Engineer: The surface this nanobody covers is a helix face and a neighbouring strand and loop on a DUF2188 domain-containing protein from Streptomyces.

The target sequence is MFGKKKRAVDAYDLEVTLRGKDGKTFTERASALDVDGCGQDGVAGAVAKEALERNPGAKHVRTVSKRTGNRGDR

The starting nanobody is QVQLQESGGGLVQAGGSLRLSCKASGIILRDYRTTWYRQAPGKERELVALIVGNVAINTVDSVKGRFTISRDNVQNTVYLEMNNLKPEDTAVYYCNARRRGSDDDYWGQGTQVTVSS

Predicted structure:
């Protein structure tokens, strides 16, 4: 049987806390897969950067990340 | 000339699966932030998932654990694997490619996904 072998990748749940233009803090949740092994800090940085891009004028307060497992193609 | 071509949509029953493809020509998707958006009739376009560099990100709670974005650099194609589909996932799905620090903003024509109950 011919098929593509899937590679396992680390999975994370993340919470990014931002401060909006109005001075109020808020949290956005995300999940992420580390497709090419950039590590937990690399994943957290990428997720926070994308959260900031979705929220113009916001400032980063913190990112909390937790490895949730190892996924095949996830 | 840059083209993004979506495929893989169609009619599927609730609980089913589809894999959408976004094949690019004229650019190398590895260098781009590639995003799947969806838009249902009468609703605003919604960001579903994106892949940038080595990270695939889901930000919509209702699709968490069901949708997975991935990239095949050899085929220059980004995928959206959609499992356990629900009628509320019915929409036109669009592929978008952008690069930071650039005016590049490329869109495909969209592919319809219809999930019946």

How do they meet?

Analyst: Every structure and effect on binding I describe is predicted by computation rather than measured. Numbering runs sequentially along each chain, with no antibody scheme. The binder's CDR2 forms backbone hydrogen bonds with target S31, L33 and V35, and rests its side chains against V43, A46, V47 and E50 on the helix. CDR1, CDR3 and the framework add salt bridges.

Engineer: The first step is V52→I in CDR2, where the binder's valine lies against target E50. What does an extra carbon do?

Analyst: The design ranks lower than the start. No reliable bound arrangement emerges, so crowding is only a possible explanation.

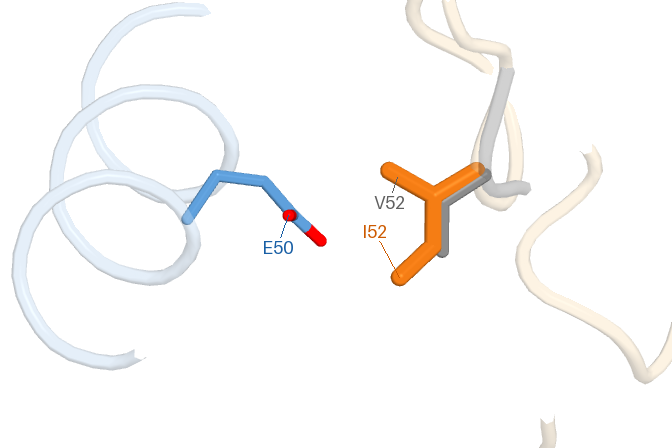
V52→I beside target E50, with the old side chain gray, the new one orange and target residues blue. In every panel, a dashed line is a polar contact in that particular model; the discussion ignores those that don't recur across predictions.

Engineer: What about I57→L in CDR2? That isoleucine touches target V47 and E50.

Analyst: It comes out far behind in the prediction, with the binder's placement uncertain. Leucine has the same size but branches differently, which suggests that shape matters here.

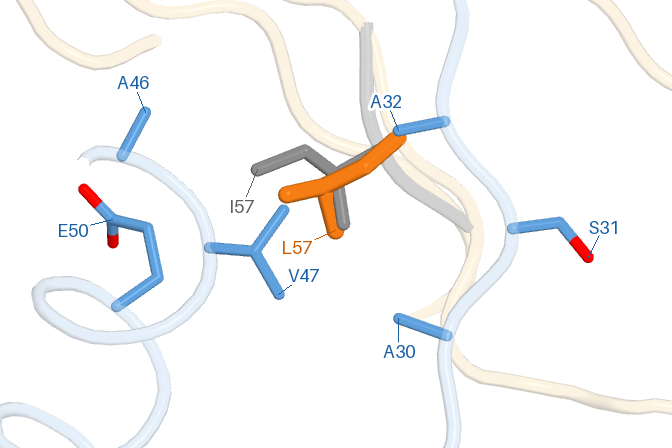
I57→L with target A46, V47 and E50.

Engineer: Binder R33, in CDR1, forms salt bridges with target E50 and E53. How does R33→Q fare?

Analyst: It is predicted to diminish binding sharply, and yields no trustworthy complex. Glutamine can hydrogen bond but is neutral, so losing the attraction to those glutamates is the likely cost.

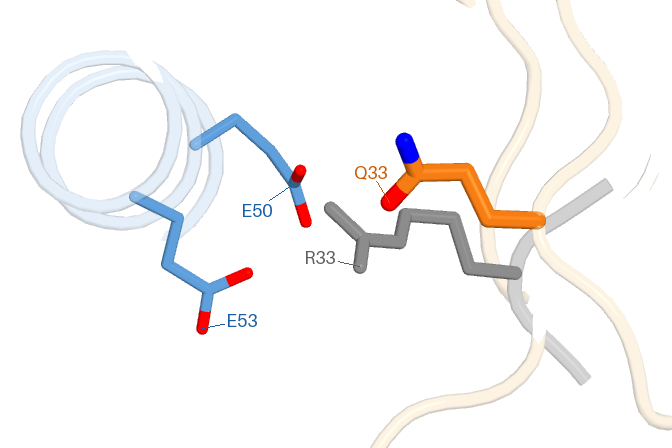
R33→Q with target E50 and E53.

Engineer: V55→T changes a CDR2 valine that sits against target V43 and A46. What happens?

Analyst: That design ranks far lower, and its contacts can't be read with confidence. Threonine has nearly valine's shape but trades a methyl for a hydroxyl, which probably suits this nonpolar patch poorly.

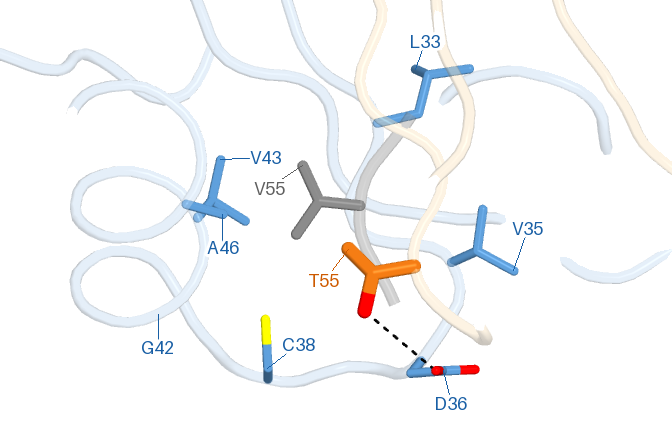
V55→T with target C38, V43 and A46.

Engineer: And R33→L, replacing the arginine that pairs with target E50 and E53 by a hydrophobic residue?

Analyst: It is expected to be a much weaker binder, with no dependable pose. Polar and nonpolar neutral replacements both fall short, which points to the positive charge.

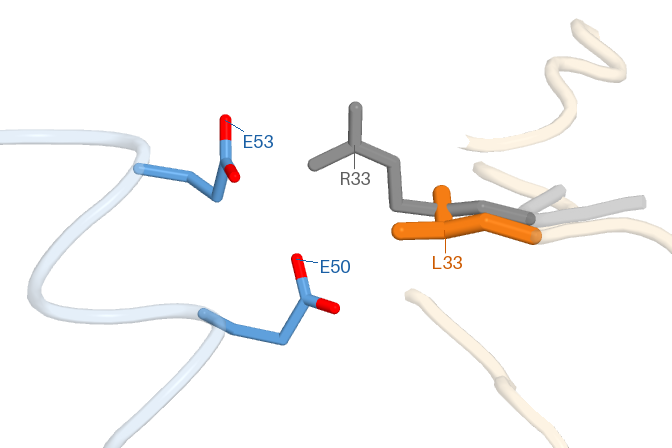
R33→L with target E50 and E53.

Engineer: Binder L50, in CDR2, leans on target E50. What does L50→K do?

Analyst: It falls far behind the start in the prediction, and how it would dock is unclear. Despite the nearby glutamate, lysine may lose nonpolar packing without being positioned for a salt bridge.

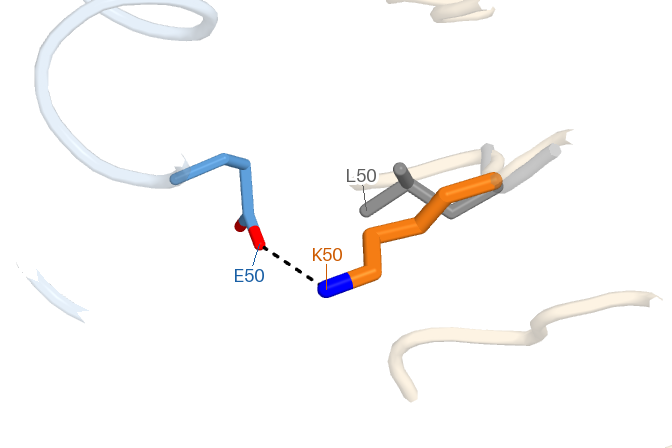
L50→K beside target E50.

Engineer: How about V55→N, at the valine touching target V43 and A46?

Analyst: The swap is predicted to diminish binding greatly and leaves the complex unresolved. As with threonine, burying a polar group against nonpolar residues is probably costly. The start remains the running best.

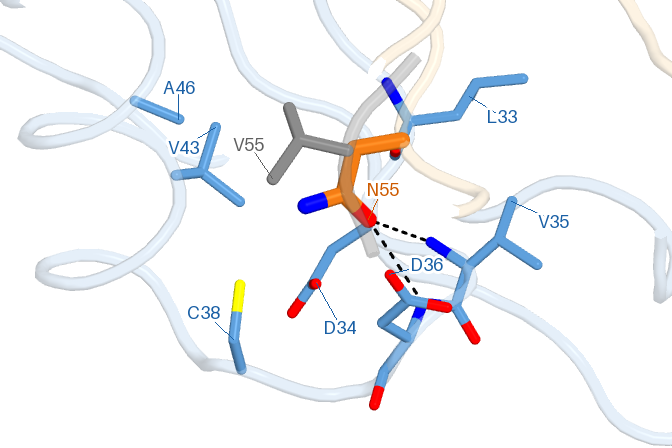
V55→N with target C38, V43 and A46.

Engineer: In CDR2, binder N58 shares a backbone hydrogen bond with target S31. What comes of N58→Y?

Analyst: It ranks higher and becomes the running best. The backbone bond stays and the tyrosine settles against target L33, although binder R100 loses its salt bridge to target E53. The ring's added nonpolar contact plausibly outweighs that loss.

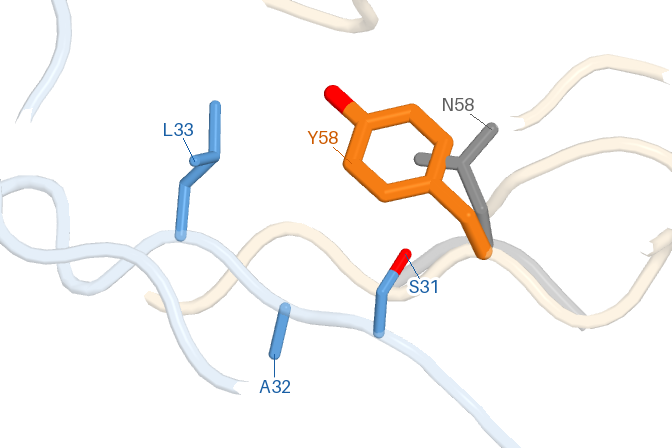
N58→Y with target S31, A32 and L33.

Engineer: With Y58 carried forward, the next step is V55→I, again at the valine against target V43 and A46. How does it compare?

Analyst: It ranks about level, so valine stays. Isoleucine touches target C38 and V43, trading away A46. The patch seems to accept either nonpolar side chain without rewarding extra bulk.

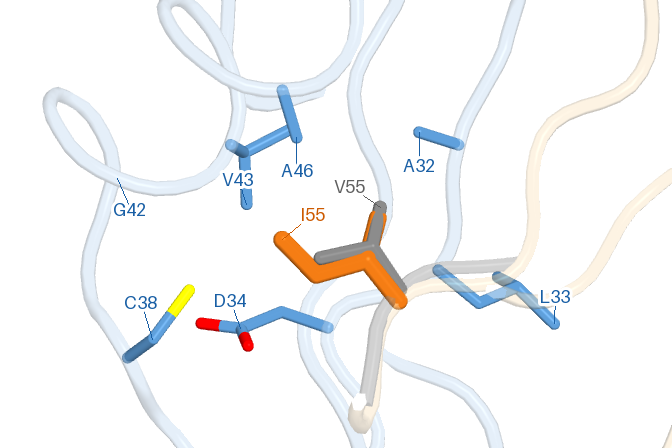
V55→I with target C38, V43 and A46.

Engineer: Binder N54, in CDR2, bonds backbone to backbone with target V35 and rests against D36. What about N54→T?

Analyst: Predicted binding is essentially unchanged, and the swap isn't kept. Threonine makes the same contacts, suggesting they don't depend on asparagine's amide.

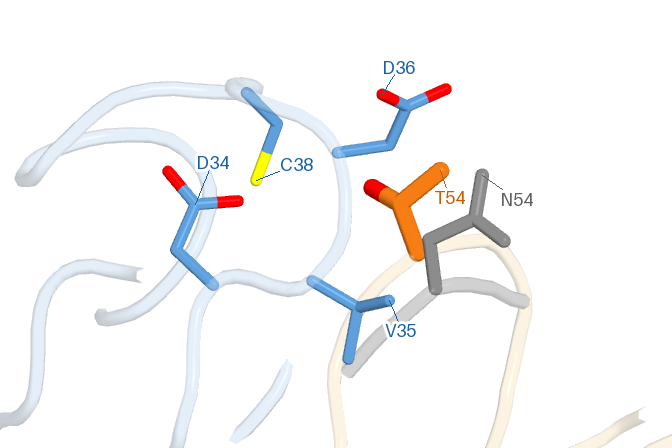
N54→T with target V35 and D36.

Engineer: What does R33→K do, given the arginine's salt bridges to target E50 and E53 and its packing against E50?

Analyst: It is predicted to boost binding, and K33 joins Y58 in the running best. Lysine keeps all those contacts, consistent with a need for positive charge. The contacts don't explain its advantage over arginine.

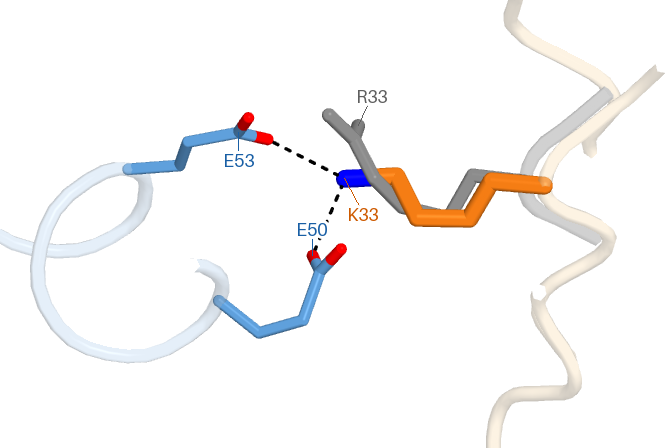
R33→K with target E50 and E53.

Engineer: Binder I51, in CDR2, only grazes target V35. How does I51→P turn out?

Analyst: It ranks far below the running best. Proline has no consistent target contact. Binder I57 loses its packing against target E50, and binder R100 against target K49, while binder V52 gains contact with target A46 and binder N54 a hydrogen bond to target D36. Proline restricts the backbone and lacks an amide hydrogen, so it may distort the strand that positions CDR2.

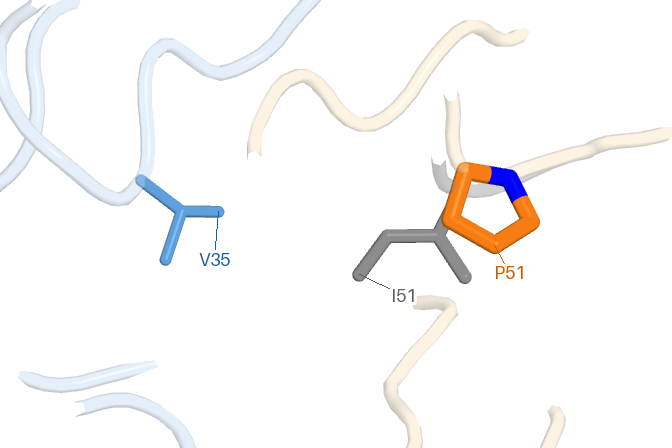
I51→P beside target V35.

Engineer: Next is R100→W in CDR3. In the running best, this arginine forms salt bridges with target E50 and E53, and lies against the similarly charged target K49. Which way does it go?

Analyst: The result is expected to be a weaker binder. Tryptophan lies against target K49 and E53, but the salt bridges vanish, as does binder I57's contact with target E50. Attraction to the glutamates apparently matters more than relief from the lysine's repulsion.

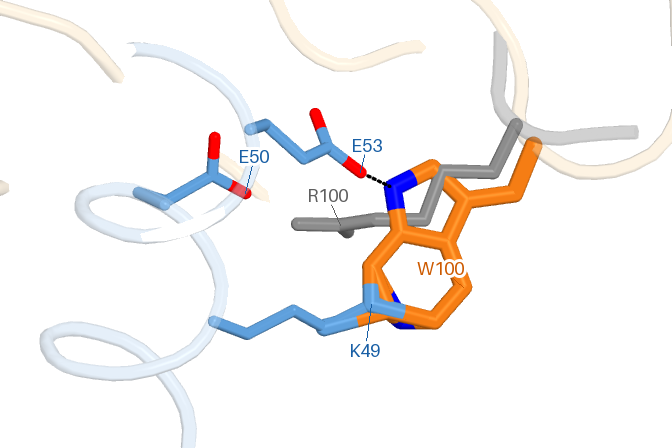
R100→W with target K49, E50 and E53.

Engineer: And L50→I, at the binder leucine resting on target E50?

Analyst: The two come out about even in the prediction, so leucine remains. Isoleucine touches the same glutamate. Considering lysine's result too, nonpolar character seems to count for more than branching here.

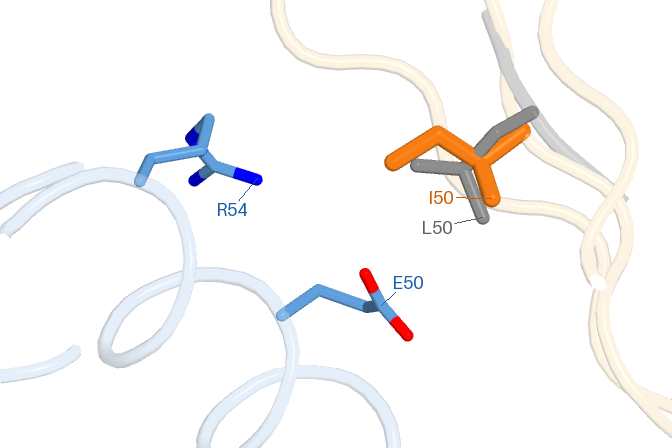
L50→I with target E50 and R54.

Engineer: N54→G removes the side chain from the residue that touches target D36 and bonds to the backbone of V35. What follows?

Analyst: It comes out ahead in the prediction, and G54 is carried forward with K33 and Y58. Glycine makes backbone hydrogen bonds with both V35 and D36. Its flexibility probably allows a turn that asparagine and threonine adopt less easily.

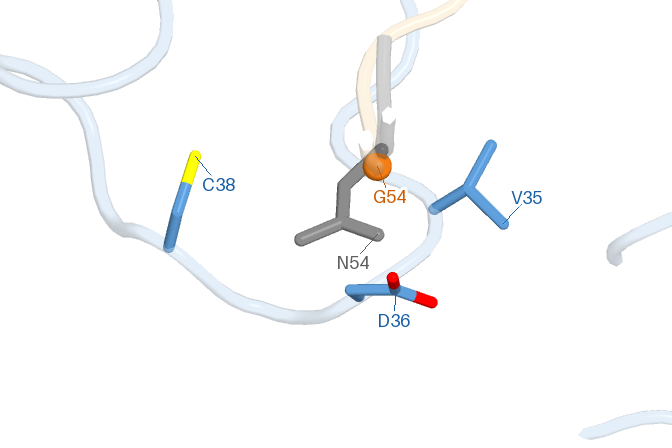
N54→G with target V35, D36 and C38.

Engineer: On this background, what does I57→L do? The isoleucine still contacts target V47 and E50.

Analyst: It ranks lower, though the drop is smaller than it was from the start. Leucine touches the same residues, so the contacts alone don't account for it. Isoleucine's branching may simply fit better on both backgrounds.

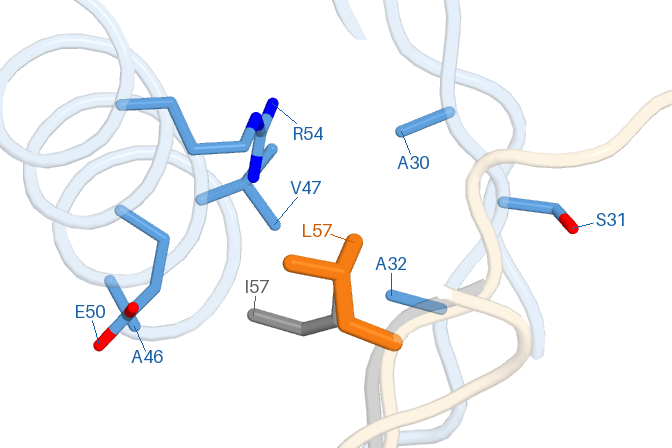
I57→L with target A46, V47, E50 and R54.

Engineer: Which design is best overall?

Analyst: The one carrying R33→K/N54→G/N58→Y, which ranks far higher than the start and has a confidently predicted interface.

Its sequence is QVQLQESGGGLVQAGGSLRLSCKASGIILRDYKTTWYRQAPGKERELVALIVGGVAIYTVDSVKGRFTISRDNVQNTVYLEMNNLKPEDTAVYYCNARRRGSDDDYWGQGTQVTVSS

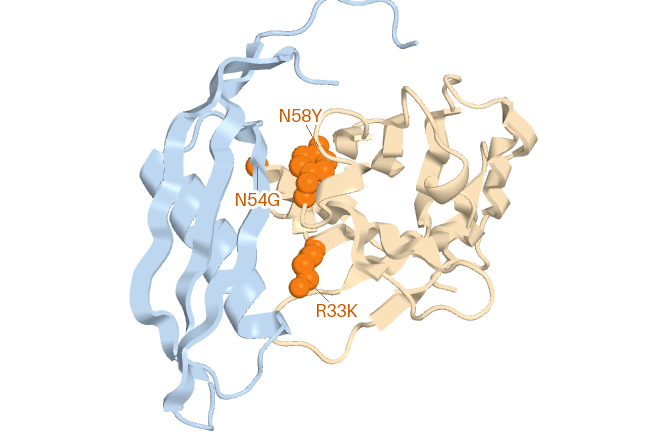
The final complex, with the target pale blue, the binder pale orange and the changes R33→K/N54→G/N58→Y as orange spheres.

Engineer: So what does this target want from a binder?

Analyst: The predictions favor positive charge facing target E50 and E53, with lysine ahead of arginine at binder position 33 and arginine ahead of tryptophan at 100. Along the target's strand and loop, they favor backbone pairing through binder positions 54, 56 and 58, with glycine at 54 to bond with target V35 and D36, and tyrosine at 58 to cover target L33.

Against the helix, they favor nonpolar binder side chains of particular shapes: leucine or isoleucine at 50, valine at 52, valine or isoleucine at 55, and isoleucine at 57. They disfavor neutral residues at 33, polar ones at 55, lysine at 50 and proline at 51, and even such modest changes as isoleucine at 52 or leucine at 57.